The target is a BrnT family toxin from Pseudomonadota.

Target sequence: MDNYLYNHSMRSTFTLTWDEAKRQKTINDRGIDFSDAAIVFAGPTFEFEDVRQHYGECRLICFGLLAGRMVAIGYVQRGEKRHIFSMRKANEREITRYQEQLG

Starting nanobody, numbered sequentially rather than by an antibody scheme: QVQLVESGGGLVQAGGSLRLSCAVSGRTFSINAIGWFRQAPGKEREFVAGIGRITGSTYVADSAKGRFTISRDNAKNSVYLQMDSLKPEDTALYYCAASSIVTNGGRIRRGSVDYWGQGTQVTVSS

All structures and outcomes here are computed, not measured in experiments.

## Trial 1: Y59L and G105S

The way I see it, Y59L with G105S is a predicted loss for binding. In the parent, the best design so far, Y59 in CDR2 rests against target S9 and M10, while G105 in CDR3 grazes target M10 and T45. The variant cannot be placed reliably on the target. Either the missing ring or the added side chain could be responsible.

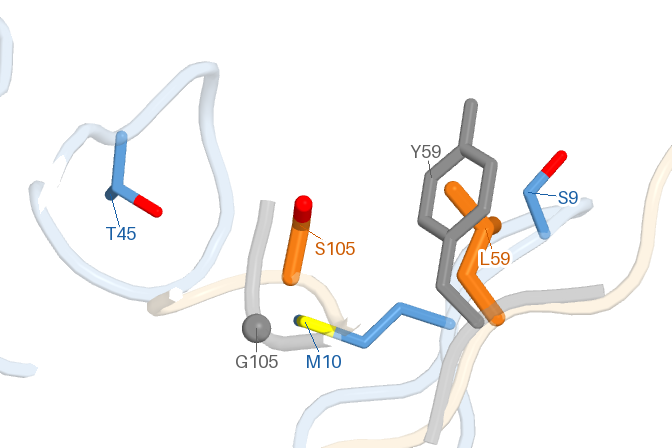
Y59L and G105S laid onto the parent's pose near target S9, M10 and T45, with old side chains gray, new ones orange and target residues blue. In every panel, a dashed line is a polar contact in that particular model; the discussion ignores those that don't recur across predictions.

## Trial 2: S57G and G105R

Carrying S57G and G105R, the binder is predicted to bind worse than the parent, which stays. S57 in CDR2 hydrogen-bonds to target S12 and R82, and glycine has no hydroxyl to offer. Arginine meanwhile puts a long, charged side chain where there was none. With no dependable pose, neither mutation can be singled out.

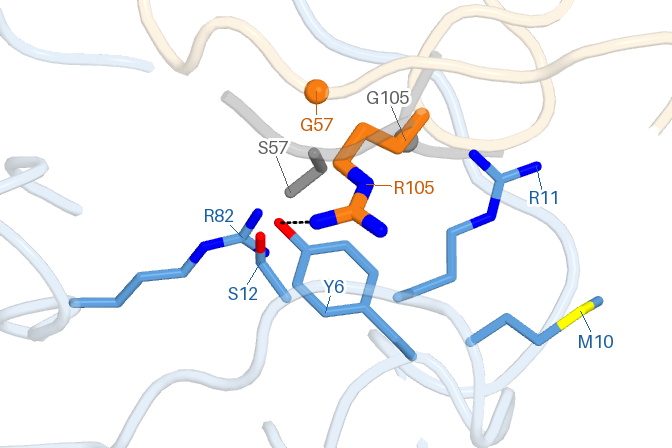
G105R and S57G with target Y6, M10, R11, S12 and R82.

## Trial 3: N104L

If N104L is introduced, the predicted verdict for binding is impairment. N104 in CDR3 hydrogen-bonds to T45 in a target strand, through both backbone and side chain. Leucine is similar in size but has no polar group, and its binding mode is uncertain. I infer that the asparagine amide helps secure this loop.

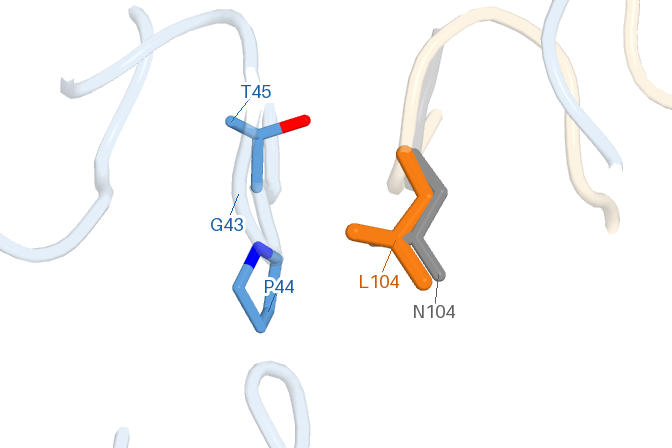
N104L laid onto the parent's pose beside target G43, P44 and T45.

## Trial 4: I54R and N104K

The binder with I54R and N104K should bind far less avidly than the parent. I54 in CDR2 lies against target E49, C58 and L60. Arginine might pair with the glutamate, but seems a poor match for the two nonpolar residues. Lysine also removes the amide that bonds to target T45. No convincing complex emerges, and both mutations are dropped.

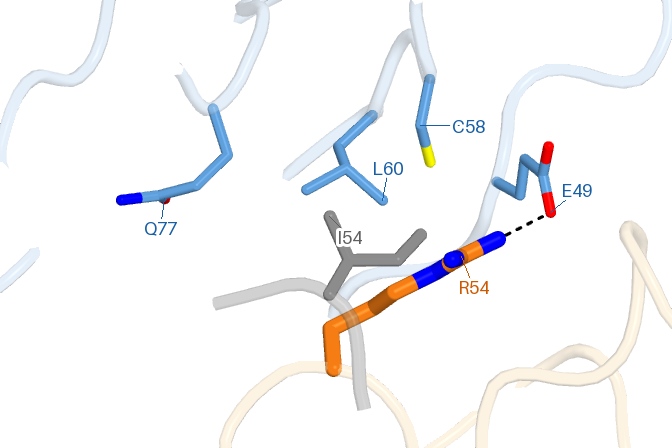
I54R with target E49, C58, L60 and Q77.

## Trial 5: S57A

Set against the parent, S57A is computed to be about equivalent. The serine's hydrogen bonds to target S12 and R82 disappear, and alanine only brushes those residues and target R11. The bonds seem dispensable, perhaps because they barely repay the cost of pulling polar groups out of water. With no gain, the parent keeps serine.

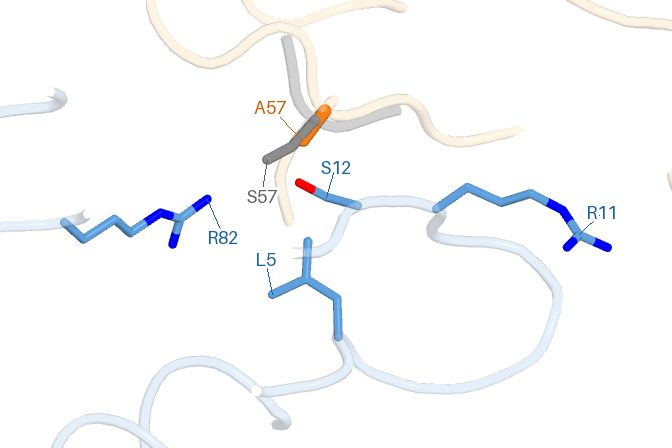
S57A with target L5, R11, S12 and R82.

## Trial 6: S57P

If the binder is edited by S57P, it is expected to bind less strongly. Its placement becomes uncertain, and the lost hydroxyl is an unlikely cause, since alanine lacks it too. Proline removes the backbone NH and restricts the chain's shape. That may disturb the neighboring T58, whose backbone pairs with that of target R11.

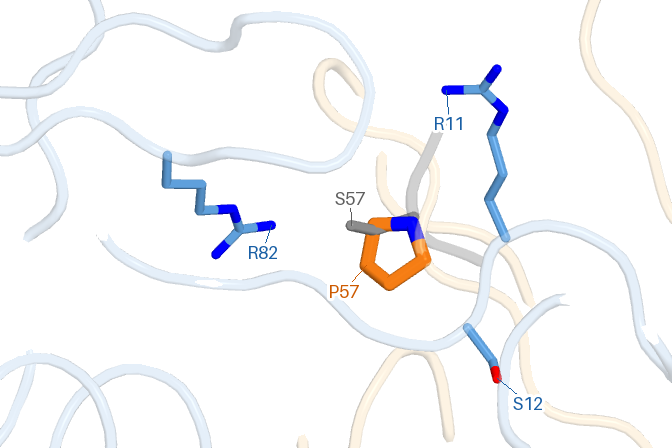
S57P with target R11, S12 and R82.

## Trial 7: N32L and Y59H

As I read the prediction, N32L with Y59H is a non-event for binding. N32 in CDR1 only skims target F48 and E49, whereas leucine nestles against both and reaches target L60. Histidine, however, keeps just a faint contact with target M10.

The binder also loses the contact of I54 with target L60, and the backbone bonds of T58 and V60 to target R11 and S9, respectively. Gains and losses may cancel, and the parent stays.

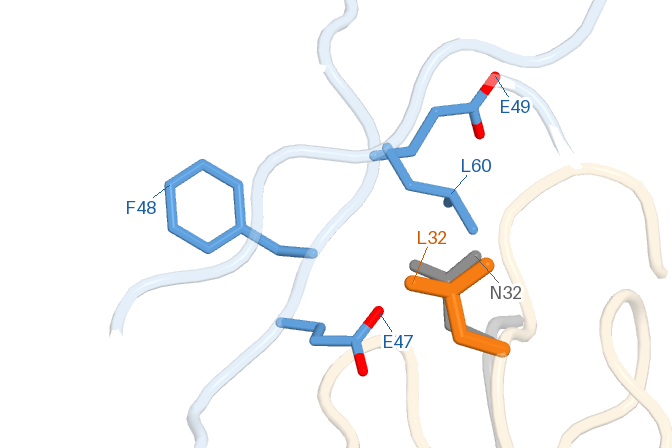
N32L with target E47, F48, E49 and L60.

## Trial 8: T55E and S100T

Carrying T55E and S100T, the binder is predicted to bind far worse than the parent. T55 in CDR2 leans on target Q77, and S100 in CDR3 lightly meets target E47 and F48. Glutamate adds length and charge, while threonine adds a branch close to the backbone. Either could upset the fit, but no trustworthy pose is available to check.

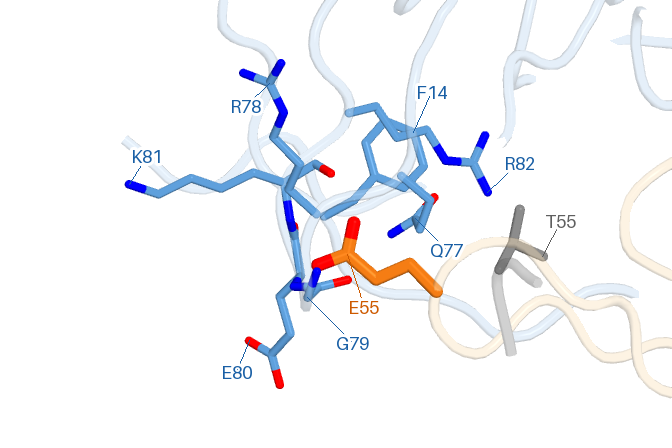
T55E laid onto the parent's pose near target F14, Q77 and R82.

## Trial 9: S100L and G105P

With S100L and G105P introduced, the computed verdict is severe impairment. Both original residues make only glancing contacts, S100 with target E47 and F48, and G105 with target M10 and T45. Yet the variant finds no clear placement. Glycine allows backbone angles that proline forbids, so CDR3 may be distorted, though leucine could also contribute.

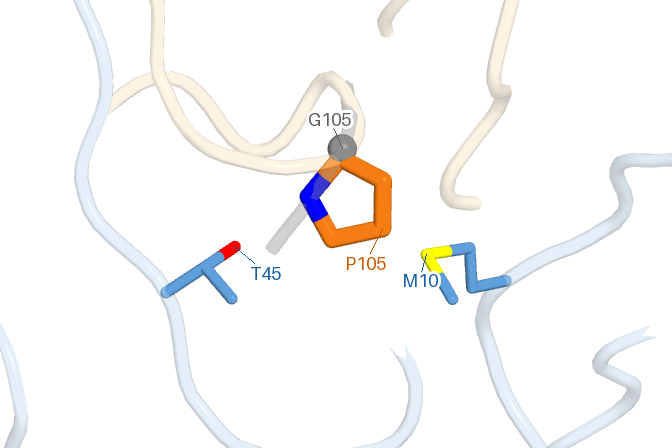
G105P laid onto the parent's pose near target M10 and T45.

## Trial 10: S100R and R109K

The binder with S100R and R109K should bind far more avidly than the parent, and it becomes the new parent. R100 still touches target E47 and F48 only lightly, now adding E49. In CDR3, R109 lay against target Q101 and hydrogen-bonded to its backbone, while K109 bonds to the backbones of both target E100 and Q101. Binder N32 also gains a hydrogen bond to the backbone of target E47.

A positive charge near two glutamates is plausibly favorable, even without a salt bridge. Still, these modest contact changes do not fully explain so large a gain, and the credit belongs to the pair.

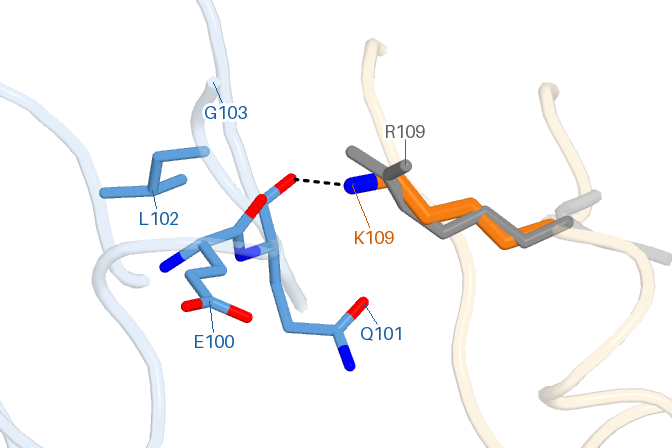
R109K with target E100, Q101, L102 and G103.

## Trial 11: Y59W and N104S

Compared with the new parent, Y59W with N104S comes out worse in the prediction. Tryptophan preserves the tyrosine's contacts with target S9 and M10. Serine keeps the bonds that the binder's backbone makes to target T45, but loses the one from the side chain. That fits a role for the amide, although the larger ring may have its own cost. Neither is kept.

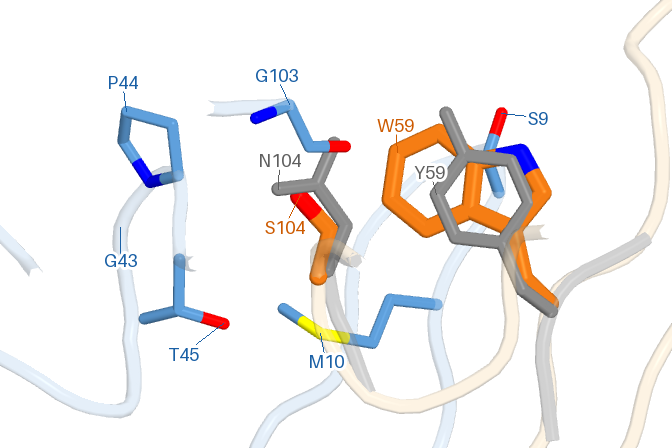
N104S and Y59W with target S9, M10, G43, P44 and T45.

## Trial 12: Y59F and N104L

Edited by Y59F and N104L, the binder is expected to bind much less strongly than the parent. Phenylalanine retains the ring that meets target S9 and M10, minus its hydroxyl, while leucine again removes the amide at target T45. The pose is unresolved. N104L was unfavorable alone in the earlier parent, so it is the likelier culprit, but Y59F is not cleared.

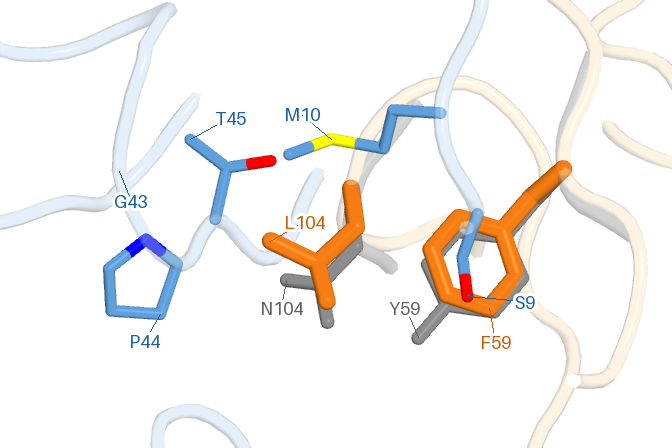
N104L and Y59F laid onto the parent's pose near target S9, M10 and T45.

## Trial 13: R53Q

To my eye, R53Q is a predicted loss for binding. In the parent, R53 in CDR2 forms a salt bridge with target E49, whereas neutral glutamine makes no lasting contact. Nearby, binder T55 loses target Y75, binder Y59 loses target S9, and binder T58 loses its backbone bond to target R11. The charge pair seems to help position the whole loop, so arginine stays.

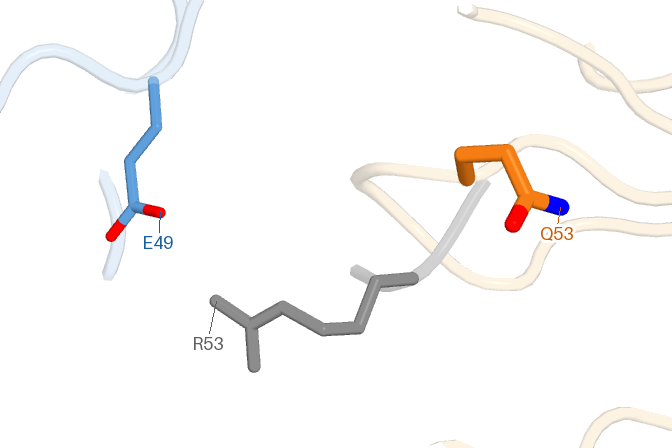
R53Q with target E49.

## Trial 14: N32F

Carrying N32F, the binder is modelled to bind far worse than the parent. Phenylalanine cannot make the asparagine's hydrogen bond to the backbone of target E47, and no credible pose results. Leucine was accommodated here in trial 7, though with a second mutation and before that bond appeared. The ring's bulk may therefore matter as well as the lost bond.

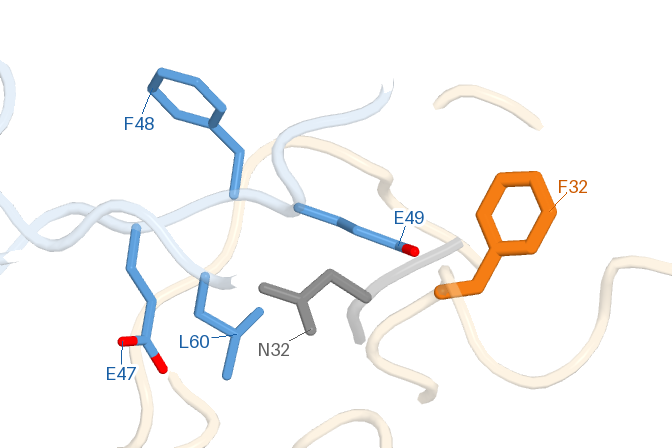
N32F laid onto the parent's pose near target E47, F48, E49 and L60.

## Trial 15: I54L and G105N

If I54L and G105N are introduced, the predicted verdict is a large impairment. Leucine keeps the nonpolar character that suits target C58 and L60, but branches differently. Asparagine replaces the glycine that just reaches target T45. The variant cannot be docked with confidence. Every replacement of G105 has accompanied a loss, which is suggestive, but none is tested alone.

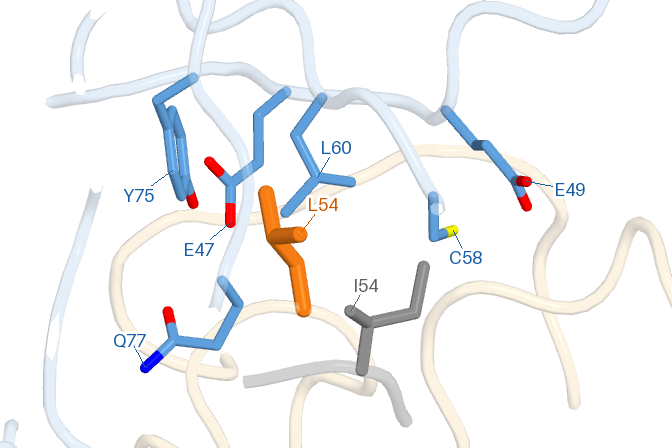
I54L laid onto the parent's pose near target E49, C58, L60 and Y75.

## Trial 16: I101V and N104Y

The binder with I101V and N104Y should bind less avidly than the parent. It adopts a different pose, with CDR3 residue 101 moving from target F46 to P44 and T45. Y104 gives up the bonds to target T45, instead lying against target M10, S12 and A42 and pairing backbones with target F41. These new contacts apparently fail to make up for the original arrangement, and the parent stays.

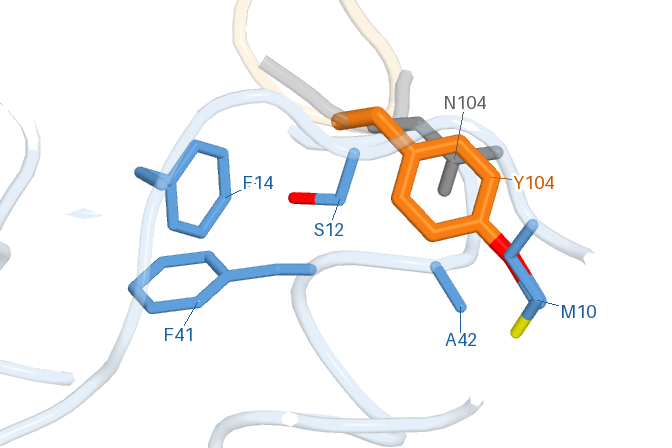
N104Y, with the old binder laid onto the new pose, near target M10, S12, F41 and A42.

## Trial 17: T103F

Measured against the parent by computation, T103F binds better and is kept. T103 in CDR3 already sits against target F46. Phenylalanine holds that contact and extends to Q101 in a target helix. The broad ring probably covers more surface than threonine can, and the neighboring backbone bonds survive. As a single mutation, it can take the credit.

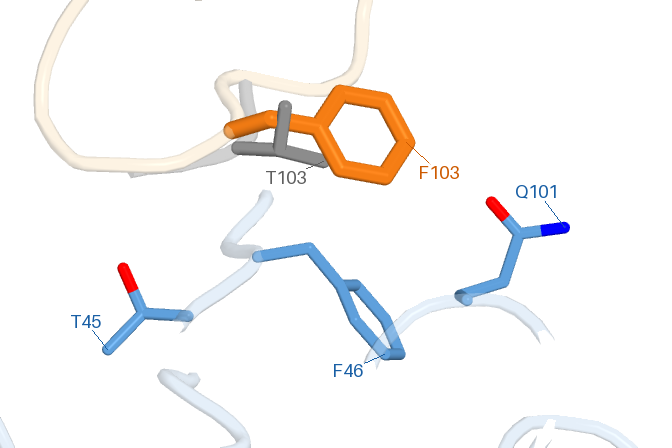
T103F with target T45, F46 and Q101.

## What the target wants

The best design overall carries S100R, T103F and R109K, and is predicted to bind far better than the start, with a confidently modelled interface.

Final sequence: QVQLVESGGGLVQAGGSLRLSCAVSGRTFSINAIGWFRQAPGKEREFVAGIGRITGSTYVADSAKGRFTISRDNAKNSVYLQMDSLKPEDTALYYCAASRIVFNGGRIKRGSVDYWGQGTQVTVSS

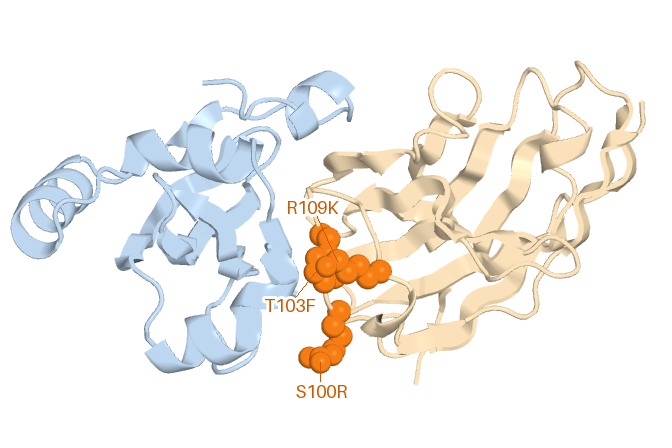
The final complex, with the target pale blue, the binder pale orange and side chains that differ from the start as orange spheres.

The predictions favor a CDR3 that runs along the target's T45–E47 strand, with binder V102 and N104 pairing backbones with target E47 and T45. Asparagine is preferred at 104, probably for its extra side-chain bond. Binder I101 and F103 supply nonpolar surface against target F46, and the aromatic ring also reaches target Q101. Arginine at binder 100 and lysine at 109 are favored as a pair, the first near the target's glutamates and the second bonding to the backbone of target Q101.

In CDR2, the predictions favor a positive charge at 53, where the trial 10 design pairs it with target E49, though that bridge is not among the final model's main contacts. Binder I54 covers target C58 and L60, T55 meets target Y75 and Q77, T58 pairs backbones with target R11, and Y59 rests on target M10. Position 57 accepts serine or alanine. In CDR1, N32 offers a small polar side chain to the backbone of target E47.

The clearest mutations to avoid, each predicted to weaken binding alone, are N32F, R53Q, S57P and N104L. Keeping I54, T55, Y59 and G105 is also prudent, though they are only ever changed alongside another residue.